Scientist: Which surface does this minibinder cover? The target is an HPr-rel-A system PqqD family peptide chaperone from unclassified Comamonadaceae, possibly just one domain of it.

Target: MTVLAELRYRVRPVCRLQWEFWNDEYVVFEEASGQTHQLDPLHAFVLQLLSEEAQTSSAVLQAVSEPQFAPDVLHLKAQLKTIFTEFEAAGLLESVAP

Starting binder: MIFVSELIVYGPDGKPKKGELFIYIFDDKVKVVELIIDGEKHEFKVVSNEKVLKKFGKSMLEFLEKNPDKMEKAVKEYPDLVEELKKLVE

Colleague: It covers a sheet and parts of the neighboring helices. The binder's first strand pairs with target T36 through D40, placing binder Y10 against target H37, L39, H43, E86 and F87. Its first helix lies across target E20, W22, F29 and E31. All structures and outcomes here are computed, with nothing measured in a lab.

Scientist: Can I order the binder replacement M71L without worrying about losing binding?

Colleague: Yes, predicted binding holds steady. Neither side chain makes lasting target contact from this spot in the second helix. Binder V46 loses touch with target W22 at no evident cost. The starting design remains the running best.

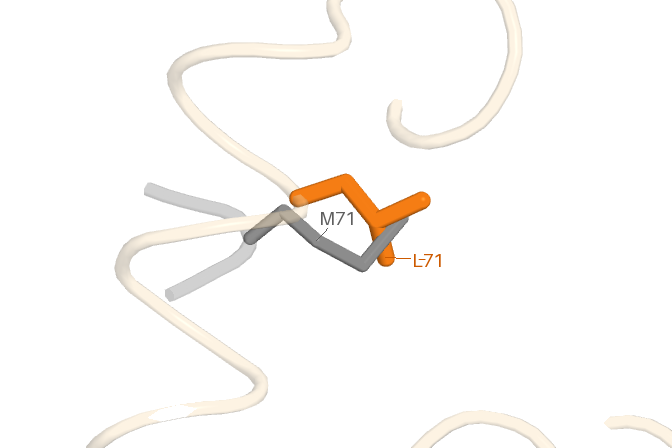
M71L, with the old side chain gray and the new one orange; target residues, blue in these close-ups, are too distant to appear. Each close-up shows one of several predicted models, with close polar atoms joined by dashes; only those that persist from model to model count as bonds in the text.

Scientist: How do E6R and I8G change affinity?

Colleague: They are predicted to lower it sharply, leaving no reliable bound structure. In the running best, both residues pair backbones with the target strand, and E6 also hydrogen-bonds to target Q35. Flexible glycine may destabilize that pairing, or arginine may suit Q35 poorly. Neither replacement is kept.

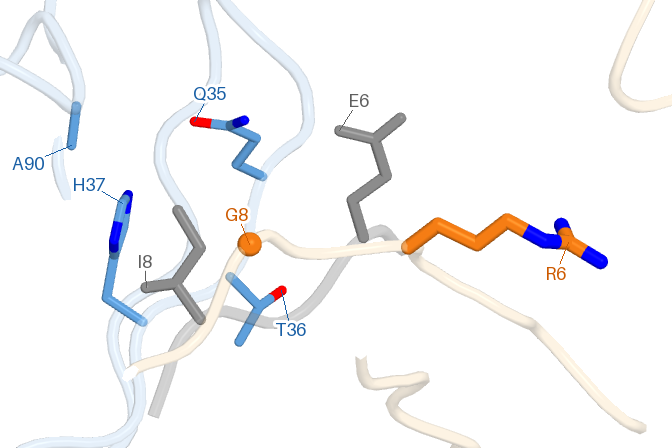
E6R and I8G, overlaid on the earlier pose, near target Q35, T36 and H37.

Scientist: Would F3A with Y10L be a step backward?

Colleague: Yes, modelled binding worsens greatly, and the binder's placement becomes uncertain. Both first-strand rings disappear: F3 rested on target F29, while Y10 hydrogen-bonded to target H37 and filled the site beside it. Leucine lacks tyrosine's reach and hydroxyl, making it a likely culprit, though the paired change cannot prove that. Both are discarded.

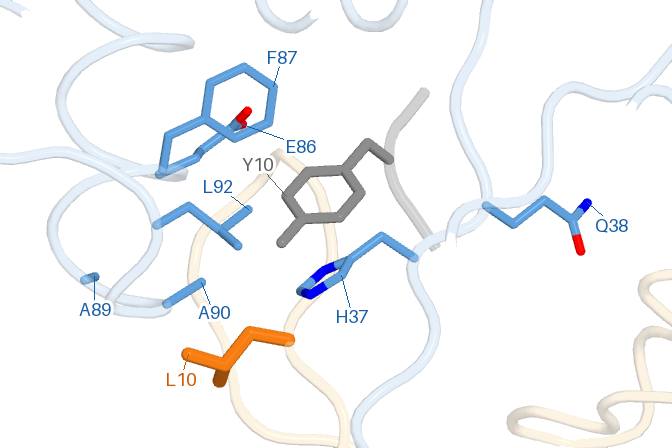
Y10L, overlaid on the earlier pose, near target H37, E86 and F87.

Scientist: Can I order S59A without risking binding?

Colleague: Yes, binding is expected to improve. In the first helix, serine touched target F29 and E31 and hydrogen-bonded to E31. Alanine keeps both contacts without that bond. It favors helices and suits an aromatic neighbor, which may outweigh the loss. This design becomes the running best.

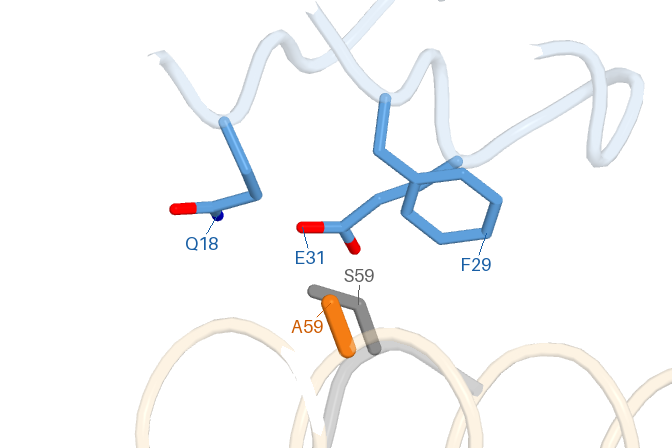
S59A beside target Q18, F29 and E31.

Scientist: What do K55E and F63A do to affinity?

Colleague: They probably lower it, the predictions say. In the same helix, K55 grazed target Q18 and W19, whereas glutamate makes no lasting contact. F63 covered target F29 and the A32 to G34 turn; alanine reaches only F29 and E31, and binder A59 also loses F29. Uncovering the turn could explain the drop, as could adding negative charge near target E20. The running best stands.

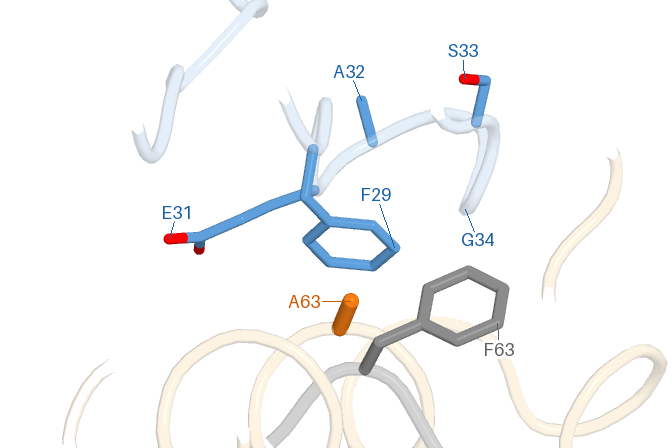
F63A beside target F29 and E31 through G34.

Scientist: Would N49Y with F56Y set the binder back?

Colleague: Yes, predicted binding falls steeply, with no trustworthy complex. Loop residue N49 had no regular target contact, while F56, in the first helix, lay against target E20. An added hydroxyl there might be crowded or buried without a partner, but the loop tyrosine could also be responsible. Neither carries forward.

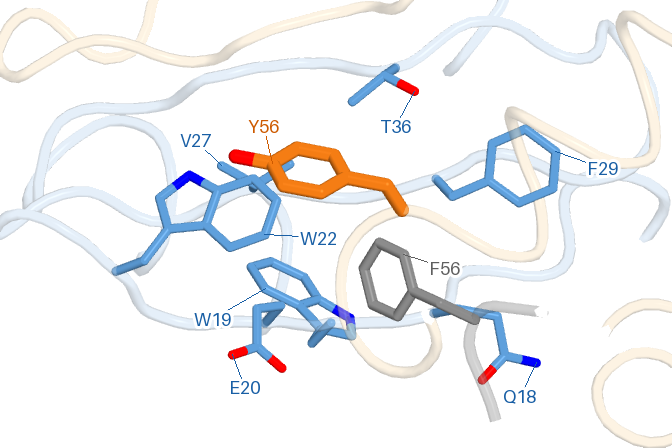
F56Y, overlaid on the earlier pose, near target E20, W22, V27 and F29.

Scientist: Is it safe to order I23K with F44M?

Colleague: Yes, binding should hold steady in the model. On the second strand, lysine gives up isoleucine's contact with target W22. On the fourth, flexible methionine keeps phenylalanine's contacts with target W22 and N23 and adds E25. Binder S48 also gains a hydrogen bond to target E20, so gains may offset losses. The running best is unchanged.

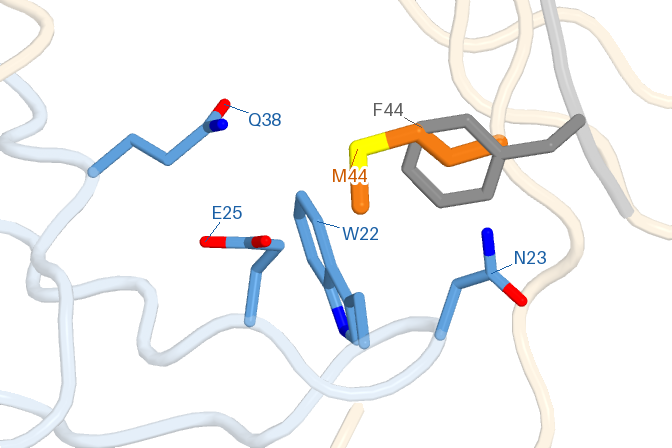
F44M beside target W22, N23 and E25.

Scientist: How do G11K and S48A affect affinity?

Colleague: Predicted affinity stays about level. Both are loop positions. G11 skimmed target D40 and H43, and lysine only brushes H43, forming no salt bridge with D40. Position 48 has no lasting contact either way. Neither is adopted.

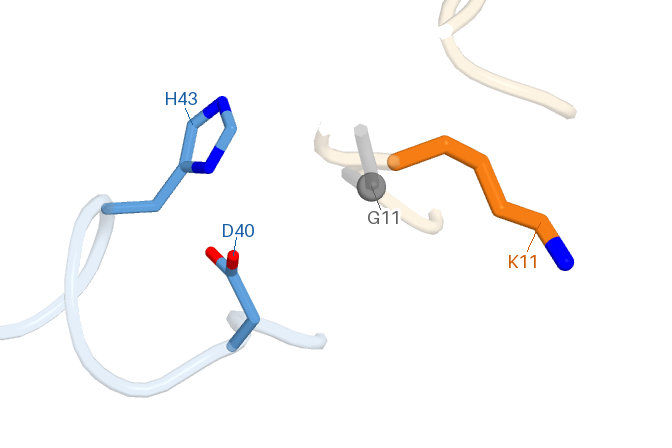
G11K near target D40 and H43.

Scientist: Would V52S with G57L be a step backward?

Colleague: No, a predicted step forward. In the first helix, V52 only grazed target E20, but serine hydrogen-bonds to both E20 and W22, as suits a small hydroxyl among polar groups. Position 57 stays off the target, though leucine may steady the helix better than glycine. Nearby, binder L53 gains target W22, and F56 gains V27 and F29. The credit cannot be divided, and both enter the running best.

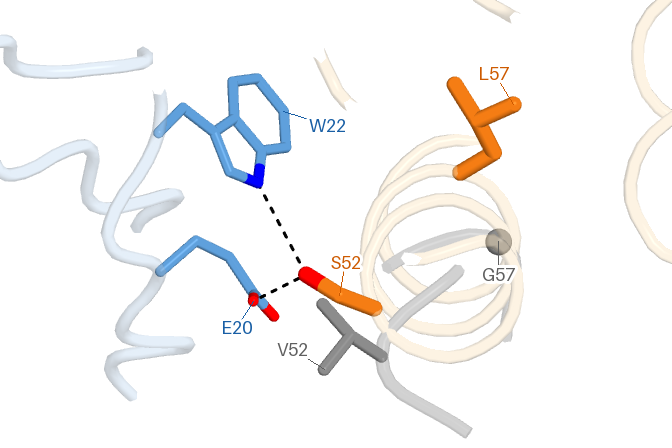
V52S and G57L, with target E20 and W22.

Scientist: Can I order G11E without losing binding?

Colleague: Yes, little change is expected. Like glycine, glutamate just skims target D40 and H43, although binder Y10 loses its backbone bond to D40. With lysine also tolerated, this loop position seems indifferent to charge. Glycine stays.

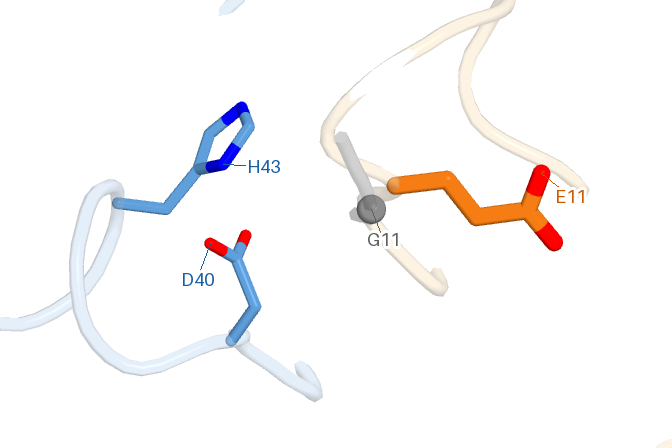
G11E near target D40 and H43.

Scientist: How do V9Q and E34S change affinity?

Colleague: Computed affinity hardly moves. On the first strand, glutamine keeps valine's contact with target Q38 and adds a hydrogen bond. On the third, serine loses glutamate's faint touch on Q38. The new bond may merely replace bonds to water. Neither replacement is kept.

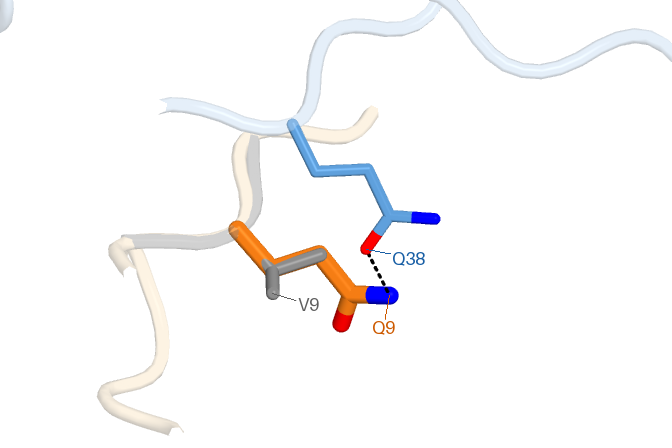
V9Q beside target Q38.

Scientist: Would L7K with K45L be a setback?

Colleague: Yes, predicted binding worsens. First-strand L7 rested on target T36, while lysine turns to Q38 and hydrogen-bonds there. On the fourth strand, leucine removes K45's salt bridge to target E25. That bridge and the nonpolar cover over T36 may each be worth more than the new bond. The running best stands.

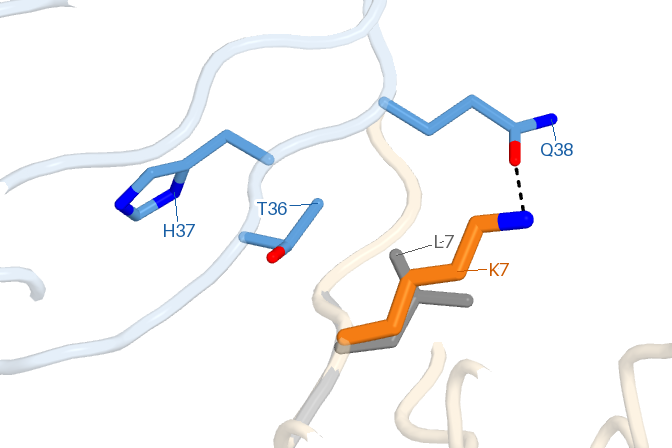
L7K beside target T36, H37 and Q38.

Scientist: Could I order E34R without harming binding?

Colleague: Yes, the prediction is about the same. Glutamate only brushed target Q38, and arginine finds no steady partner, not even target E25. As serine also suggested, this binder position seems peripheral. Glutamate stays.

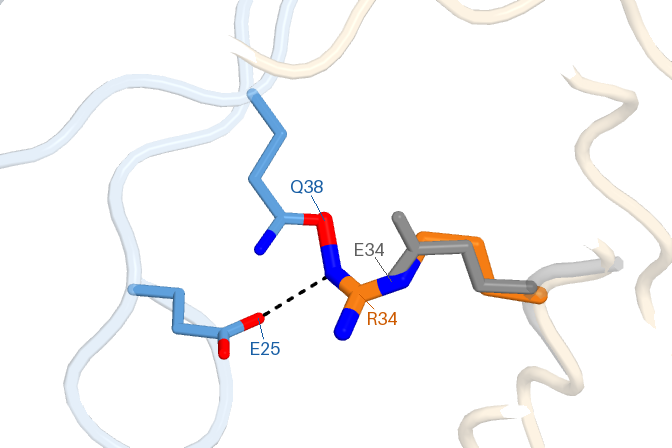
E34R near target E25 and Q38.

Scientist: What happens to affinity with L21N and K70L?

Colleague: It is predicted to drop a long way. Second-strand L21 lay against target T36, which asparagine scarcely reaches. In the second helix, leucine loses K70's slight contact with target S33. Those losses look small for such a fall; a polar asparagine might also disturb the binder's own packing, but that is inference. Both are dropped.

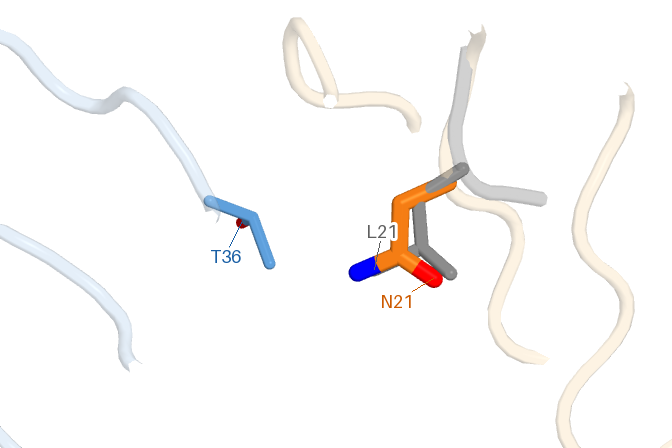
L21N beside target T36.

Scientist: Would E50S with F63Y be a step backward?

Colleague: No, the model sees a step forward. Y63 still covers target S33 and G34, trades A32 for F29, and hydrogen-bonds to the S33 backbone. Turns often expose backbone groups that a tyrosine hydroxyl can reach. Loop residue E50 had no lasting contact; serine grazes target E20 and removes a negative charge near it. Either could help, and both join the running best.

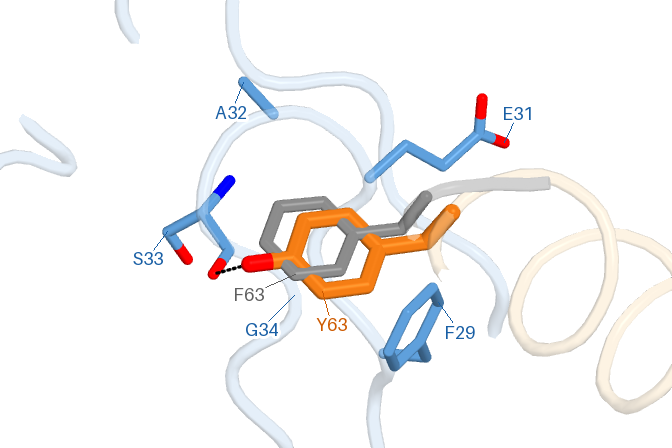
F63Y beside target F29 and E31 through G34.

Scientist: Can I order E20V with D69E, both on the binder, without losing binding?

Colleague: No, predicted binding drops. These positions, in the second strand and second helix, make no steady target contact before or after, so the contacts do not explain it. Neither is retained.

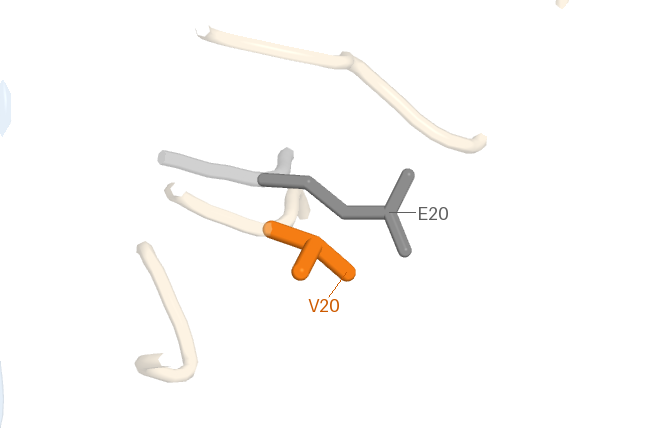
Binder E20V, with no target residue close enough to draw.

Scientist: Which design is best overall?

Colleague: The one carrying E50S, V52S, G57L, S59A and F63Y. Its interface is modelled with confidence, and its predicted binding is far better than the starting design's.

Final binder: MIFVSELIVYGPDGKPKKGELFIYIFDDKVKVVELIIDGEKHEFKVVSNSKSLKKFLKAMLEYLEKNPDKMEKAVKEYPDLVEELKKLVE

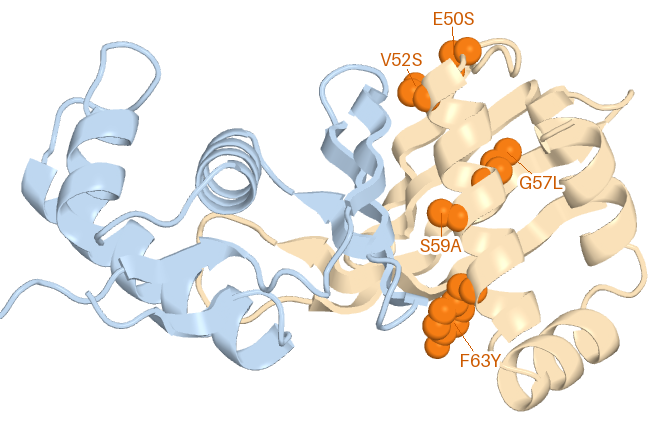
The final complex, with the target pale blue, the binder pale orange and the changed side chains as orange spheres.

Scientist: So what does this target want from a binder?

Colleague: The predictions favor a strand paired with target T36 through D40, with nonpolar L7 and I8, and with Y10 filling the site around target H37 and F87. Across the sheet, they favor a helix offering small polar S52 to target E20, aromatic F56 to W22, V27 and F29, compact A59 beside F29, and Y63 to the S33 turn. Binder L21 and F44 give target W22 further nonpolar cover, though methionine appears tolerable at 44, and binder positions 11, 34 and 71 look permissive.

They argue against glycine in the paired strand, shrinking the rings at 10 or 63, tyrosine at 56, polar residues at 7 or 21, and giving up K45's salt bridge to target E25. Each warning comes from a paired change, so it marks a suspect rather than a proven cause.